Side-chain substitutions in a minibinder against Lachnospira flavodoxin

The target is a flavodoxin from Lachnospira, or possibly one domain of it. The site considered here consists mostly of loops, which present aromatic and aliphatic side chains interspersed with charged ones.

Target sequence: MKIAVRYFSRSKNGNTRKLAKAMSEALGVEALDISHPVDKDTDILFLGNSVYYEDADPNVKSFIDNLELEKGTIYNFSSSAIRKSTHSQIKKCIEERKRKGETGLKLSDKEFFCKGEFGLMHKDRPNSCDLMNIKDFAKNVVAAYN

The starting design is a helical minibinder of 93 residues: MSEEGKELYEAVLKAALQMLEDQVDELFEEAKTEEEKEEAKKRSEKRMRWLLEVIIEAFEENPELYSKEDQKELKKIAKKKLREKLEEKLKEQ

Structure prediction before any mutation:
Amino acid sequence: MKIAVRYFSRSKNGNTRKLAKAMSEALGVEALDISHPVDKDTDILFLGNSVYYEDADPNVKSFIDNLELEKGTIYNFSSSAIRKSTHSQIKKCIEERKRKGETGLKLSDKEFFCKGEFGLMHKDRPNSCDLMNIKDFAKNVVAAYN
Amino acid sequence: MSEEGKELYEAVLKAALQMLEDQVDELFEEAKTEEEKEEAKKRSEKRMRWLLEVIIEAFEENPELYSKEDQKELKKIAKKKLREKLEEKLKEQ
Repeated sequence: MKIAVRYFSRSKNGNTRKLAKAMSEALGVEALDISHPVDKDTDILFLGNSVYYEDADPNVKSFIDNLELEKGTIYNFSSSAIRKSTHSQIKKCIEERKRKGETGLKLSDKEFFCKGEFGLMHKDRPNSCDLMNIKDFAKNVVAAYN
Repeated sequence: MSEEGKELYEAVLKAALQMLEDQVDELFEEAKTEEEKEEAKKRSEKRMRWLLEVIIEAFEENPELYSKEDQKELKKIAKKKLREKLEEKLKEQ
């Protein structure tokens, strides 16, 4: 079983990076930004990103457009200043790619989301409980995989 | 409006204005053709509207800090300030 952790985060916003690091510690897998390729035979891809506006960041869209997975499943994780995860943005990117031609990409409905610090909103988020919860999420996804 | 409410609003608005400035610069960094610049402008306006929604979320999460009258007034001010920043940044491009 091969696991990859990839994330997109701007340098000023470390919330998604904190989540990716916690996941890396829980699984013993290096967390890399989305500039790093994903092996085609990856079974589980954890994809992390943050909500910056209504649509997916162009860098995240480009990553999805060039992503090749033979049989693996994508599991989204995100943080946001508002009550919306990035799951629908990632789903939209995959659907748009499928309309252009078959991809074989699979996005799980299982995702992790927590609110993140913005200005004084959600100060200190992700906190230790959030990090424990994403660690549990990651372990549960792996444990459920045959 | 309480001192806590004013403090939160000002911090969120300041963060939103800074993020708008940074995102506009990023959108225009790779825009070479007039068509690409027009698309960057359209995306910049979408990002401005999204940042206004972040400010509205602060009100919705903290109803004890903001009366309905406060929310209406502060939203109007935030919309104006975000629009002014956007126009300033677009002029620089």

All structures here are computed, and every statement about binding is a prediction drawn from a modelled interface rather than a measurement. Each mutant is made from the best design so far and compared with it. Initially this is the starting design, which cannot be placed on the target with confidence.

The first mutant changes binder Asp22 to Gly in helix 1, and Glu60 to Arg and Glu61 to Asp in helix 2, leaving predicted binding about the same. It too lacks a reliable position on the target, and it is set aside.

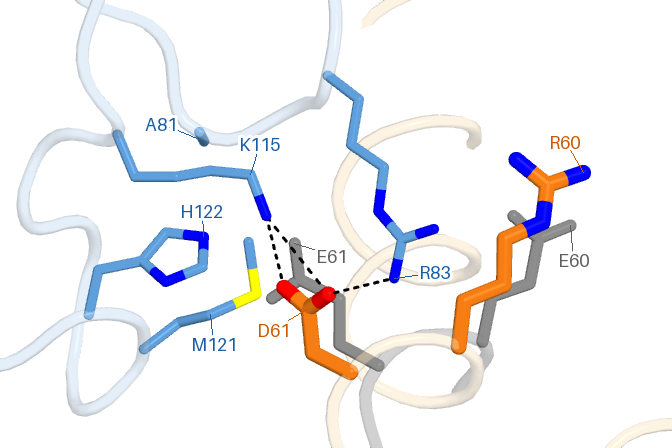
Glu60 to Arg and Glu61 to Asp near target Arg83, Lys115 and His122, with old side chains in gray, new ones in orange and target residues in blue. These views use one predicted model apiece and draw its polar contacts as dashes; the description keeps to bonds found in a majority of the models.

Changing Glu7 to Val and Gln18 to Glu in helix 1, with Val54 to Leu in helix 2, gives a predicted loss. Neither complex is defined well enough to show why.

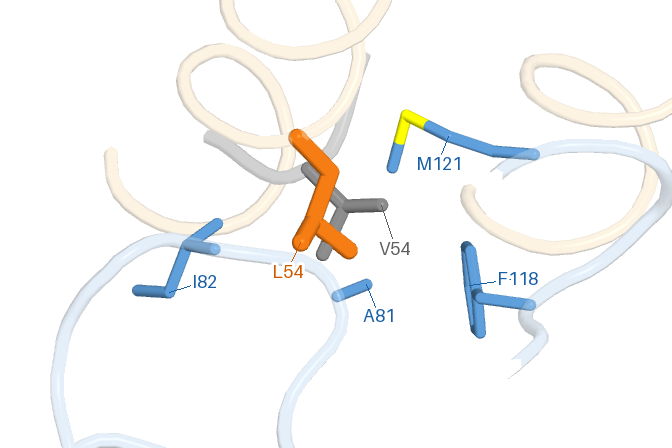
Val54 to Leu beside target Ala81, Ile82, Phe118 and Met121.

A mutant with Glu26 to Val in helix 1, and Arg47 to Lys and Leu51 to Lys in helix 2, underperforms in silico. Putting a charge in place of leucine may be costly, but there are no dependable contacts to support this.

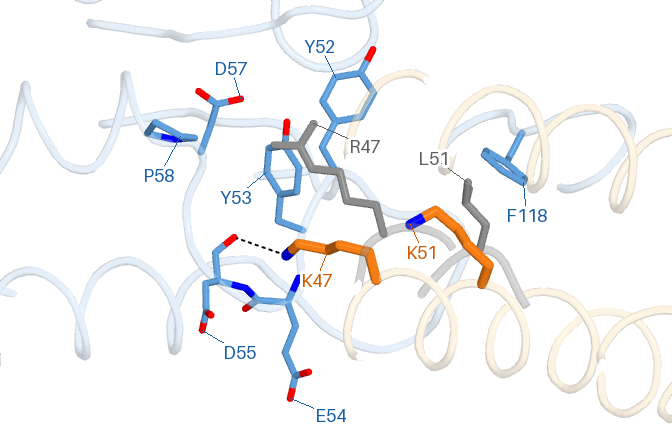
Arg47 to Lys and Leu51 to Lys with target Tyr52, Tyr53 and Phe118.

With Leu51 to Phe, Glu57 to Gly and Glu61 to Ser, all in helix 2, the design is predicted to bind worse. Glycine may loosen the helix, although the binding geometry remains unresolved.

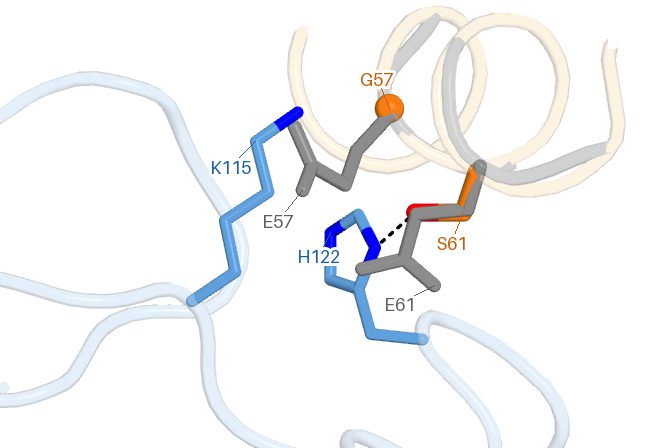
Glu57 to Gly and Glu61 to Ser near target Lys115 and His122, with the old binder superimposed on the new pose.

Substituting Gln23 to Asn and Glu26 to Arg in helix 1, and Glu53 to Arg in helix 2, makes no clear difference in silico. Placement is still uncertain, and the starting design remains the best design so far.

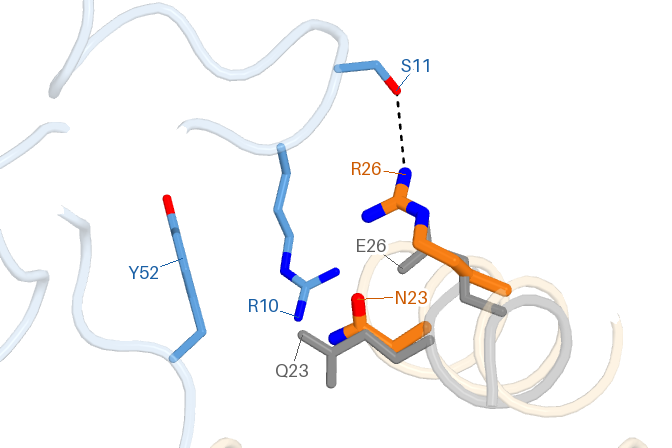
Gln23 to Asn and Glu26 to Arg near target Arg10, Ser11 and Tyr52.

Combining Ala15 to Lys and Glu26 to Gln in helix 1 with Trp50 to Phe in helix 2 yields a predicted gain. A defined interface now appears. Binder Lys15 lies against target Phe118 and Gly119, Gln26 hydrogen-bonds to target Arg10, and Phe50 nestles among target Val51, Tyr52 and Ile82. Lysine's long aliphatic stem can cover an aromatic ring, and phenylalanine may fit its hydrophobic patch more easily than tryptophan. Their contributions cannot be separated, and all three are carried forward.

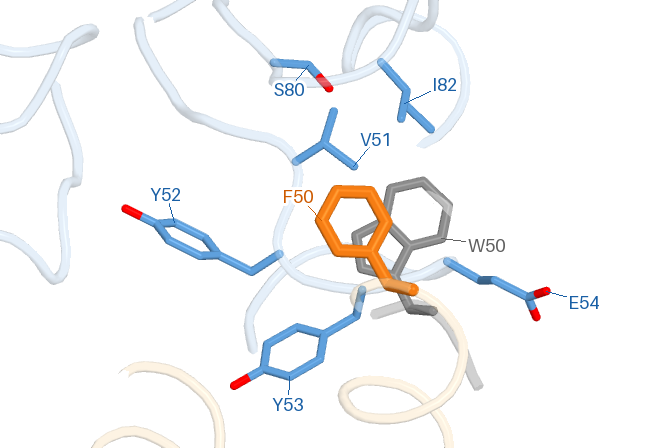
Trp50 to Phe among target Val51, Tyr52, Tyr53 and Ile82.

The helix 1 substitutions Glu7 to Gln, Ala16 to Phe and Glu30 to Lys are together neutral in silico. Phe16 meets target Phe118 as alanine did, while position 30 loses its salt bridge to target Arg10 and position 7 its faint contact with target Leu120. Packing also shifts around target Phe118, Leu120 and Ile82, so gains and losses may cancel. The mutant is not retained.

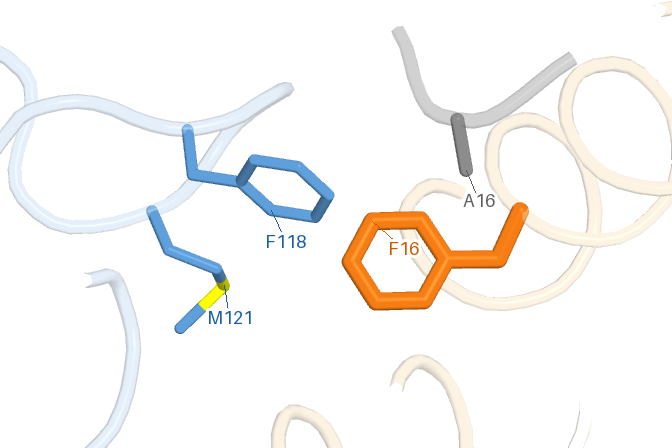
Ala16 to Phe beside target Phe118 and Met121.

Changing Glu30 to Ser in helix 1, with Glu53 to Val and Ala58 to Leu in helix 2, leaves predicted binding level. Val53 rests on target Ile82, which the glutamate only grazed, and Leu58 keeps alanine's contact with target Met121. However, the bridge to target Arg10 disappears, and binder Val12 and Glu57 lose contact with Met121. The added hydrophobic bulk brings no evident net benefit and is not kept.

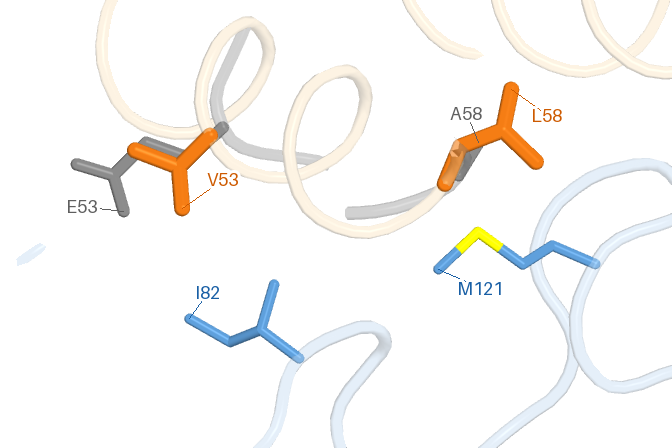
Glu53 to Val and Ala58 to Leu with target Ile82 and Met121.

The single substitution Met19 to Gln, in helix 1, produces a large predicted gain. Both side chains lie against target Phe118, so the local contact does not explain the result. Elsewhere, binder Gln23 gains contact with target Tyr52 as Phe50 loses it, and binder Val54 reaches target Ile82. Glutamine may let the two helices settle more favorably, and it joins the best design so far.

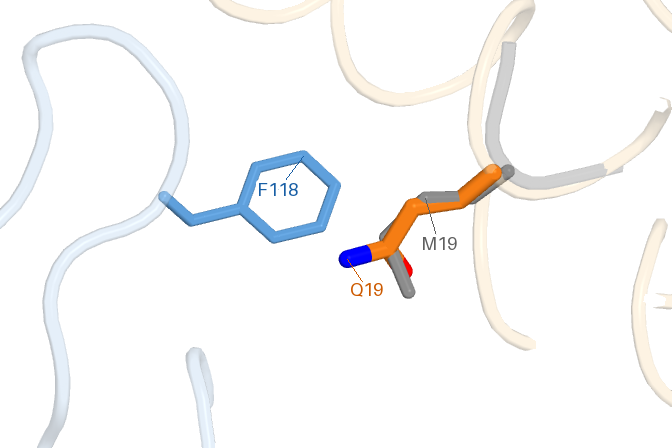
Met19 to Gln against target Phe118.

One helical turn along, Gln23 to His outperforms its parent in silico. Glutamine already touched target Arg10 and Tyr52; histidine preserves these contacts, extends to target Tyr53, and hydrogen-bonds to both Arg10 and Tyr53. A flat, polar ring plausibly suits this cluster because it can pack and hydrogen-bond at once. His23 is kept, although binder Leu27 parts from target Tyr53 and binder Glu57 loses a salt bridge to target Lys115.

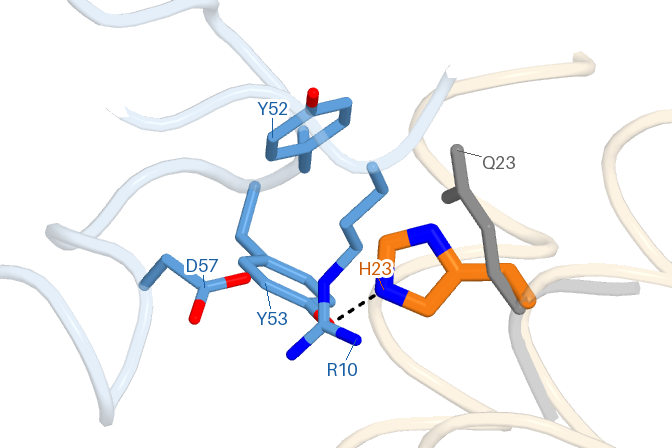
Gln23 to His with target Arg10, Tyr52 and Tyr53.

A mutant carrying Ile56 to Lys in helix 2, and Asp70 to Glu and Lys75 to Leu in helix 3, is predicted to bind better. None of these positions consistently touches the target before or after, though binder Arg43 acquires a salt bridge to target Asp55. The effect is presumably indirect, perhaps acting through the arrangement of the helices. All three are retained.

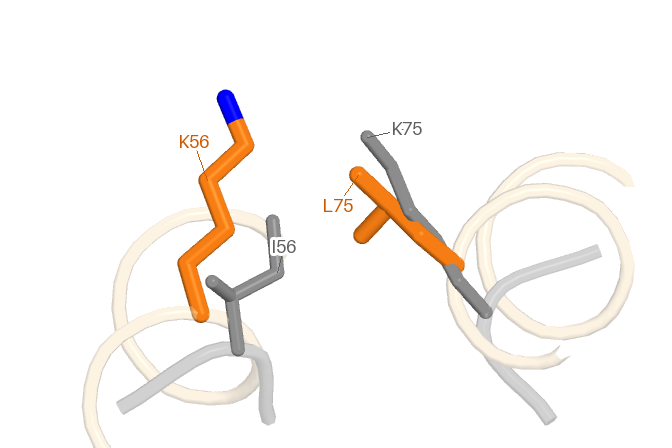
Ile56 to Lys and Lys75 to Leu, with no target residue near enough to be shown.

Changing Lys15 to Pro causes a large predicted loss. Lysine covered target Phe118 and Gly119, whereas the mutant has no reliable docked position. Proline lacks both lysine's reach and a backbone amide hydrogen, so it probably distorts helix 1 where it meets the target.

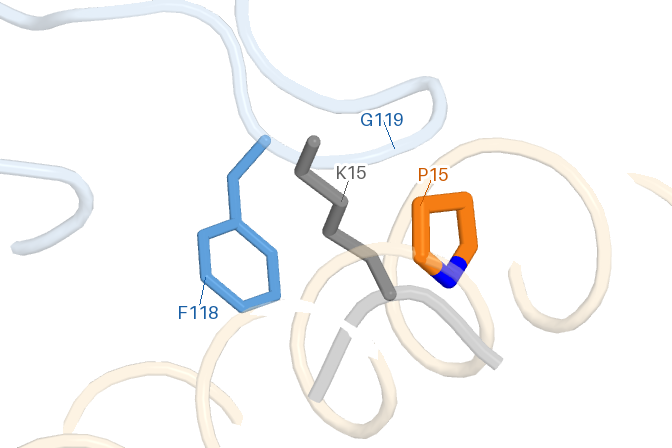
Lys15 to Pro near target Phe118 and Gly119, with the mutant superimposed on the earlier pose.

With Ala16 to Ser, Glu30 to Leu and Glu53 to Gln, the design is predicted to bind far worse. In the parent, Ala16 touches target Phe118, Glu30 pairs with target Arg10 and Glu53 brushes target Ile82; the mutant cannot be placed with confidence. Earlier mutants gave up the same salt bridge without a net penalty, which casts suspicion on a polar serine beside Phe118, but no substitution is tested alone.

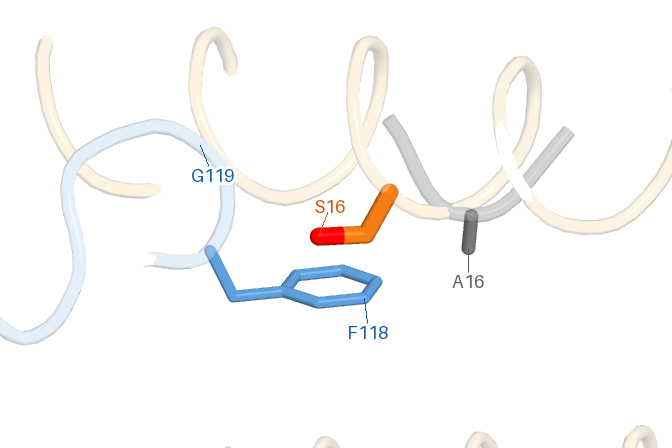
Ala16 to Ser near target Phe118 and Gly119, overlaid on the earlier pose.

Arg47 to Gln, in helix 2, underperforms severely in silico. Arginine lay along target Tyr52 and Tyr53 and hydrogen-bonded to the Tyr52 backbone, and with the shorter glutamine no well-defined complex remains. In this background those interactions appear important, and the best design so far is unchanged.

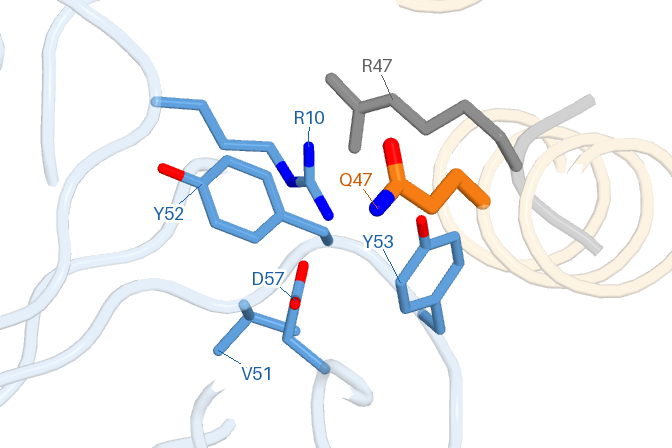
Arg47 to Gln near target Tyr52 and Tyr53, overlaid on the earlier pose.

The Lys15 to Trp mutant is predicted to bind far worse. The lysine contact with target Phe118 and Gly119 gives way to an uncertain placement. Although an aromatic partner might seem to suit phenylalanine, a rigid indole may be too bulky against this loop, and lysine stays.

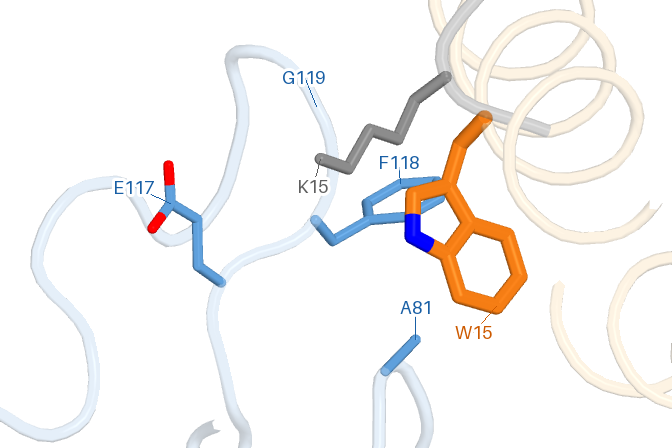
Lys15 to Trp with target Glu117, Phe118 and Gly119.

Combining Gln18 to Glu in helix 1 with Arg43 to Leu and Arg47 to Gln in helix 2 gives a predicted gain. Position 18 makes no lasting target contact in either form. Leu43 keeps the packing against target Tyr53 and Pro58 but forfeits arginine's bonds to target Asp55 and the Ala56 backbone, while Gln47 touches only target Tyr53. Binder Lys46 and Phe50 also lose contact with target Asp55 and Tyr53, respectively. Further along, binder Val54 reaches target Met121, and Glu57 switches its salt bridge from target Arg83 to Lys115.

Because Gln47 alone was strongly unfavorable in silico, one or both of its companions must change its effect or outweigh it, perhaps by letting helix 2 reseat. All three are carried forward.

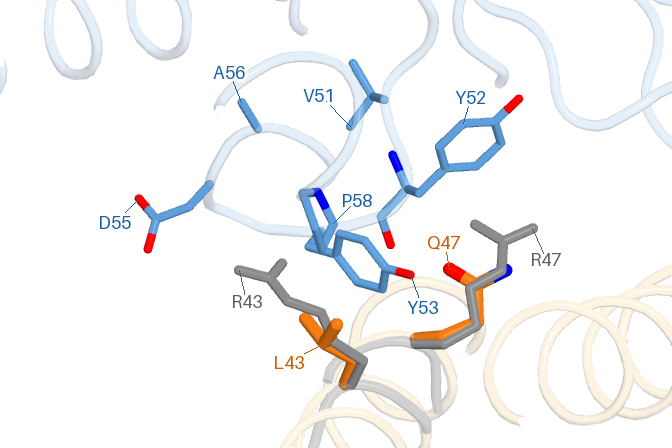
Arg43 to Leu and Arg47 to Gln with target Tyr52, Tyr53, Asp55 and Pro58.

Glu7 to Gln on its own leaves predicted binding essentially unchanged. Either side chain merely skims target Leu120, suggesting that charge matters little at this end of helix 1, and the substitution is not adopted.

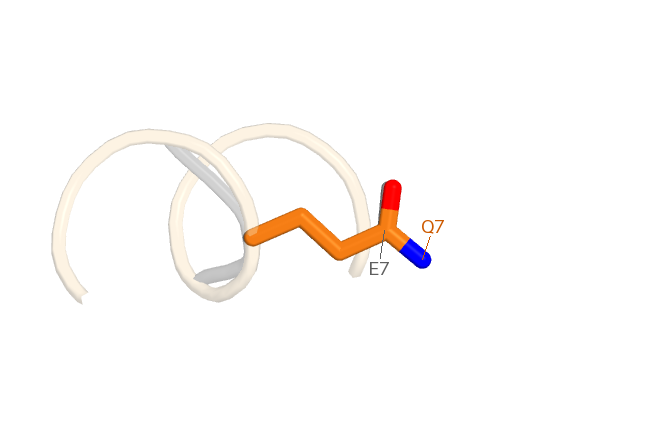
Glu7 to Gln, with no target residue near enough to be shown.

The best design overall is therefore the mutant that introduces Glu18, Leu43 and Gln47, having inherited Lys15, Gln19, His23, Gln26, Phe50, Lys56, Glu70 and Leu75. It has a confidently modelled interface and is predicted to bind far better than the starting design.

Final sequence: MSEEGKELYEAVLKKALEQLEDHVDQLFEEAKTEEEKEEAKKLSEKQMRFLLEVIKEAFEENPELYSKEEQKELLKIAKKKLREKLEEKLKEQ

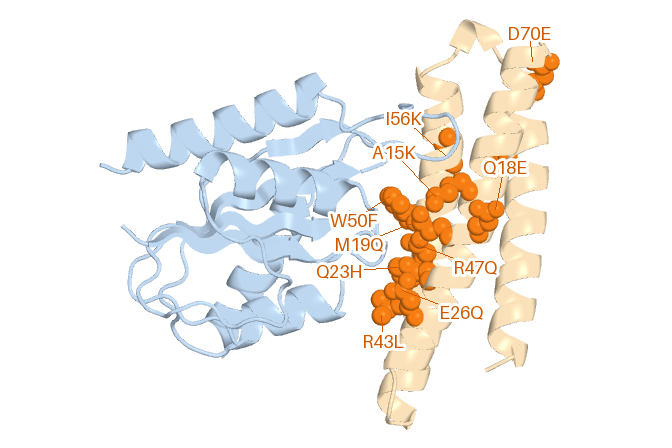
The final complex, with the target in pale blue, the binder in pale orange and side chains that differ from the start as orange spheres.

The predictions favor a binder whose two helices cover the target's hydrophobic loops. Binder Leu8, Ala11, Val12, Ala16, Leu51 and Ala58 supply small or aliphatic side chains to the target stretch from Phe118 to Met121, while Phe50 and Val54 cover the patch around target Ile82. Beside target Phe118, flexible side chains with polar tips are preferred: lysine over proline or tryptophan at binder position 15, and glutamine over methionine at 19. Polar groups flank this core, with binder His23, Gln26 and Glu30 around target Arg10, and binder Glu57 and Glu61 pairing with target Lys115.

The same predictions argue against proline or a bulky ring at binder position 15 and, less certainly, a polar residue at 16. Facing target Tyr53, they disfavor changing Arg47 to Gln alone but favor it alongside Leu43 and Glu18, so these positions are best judged together.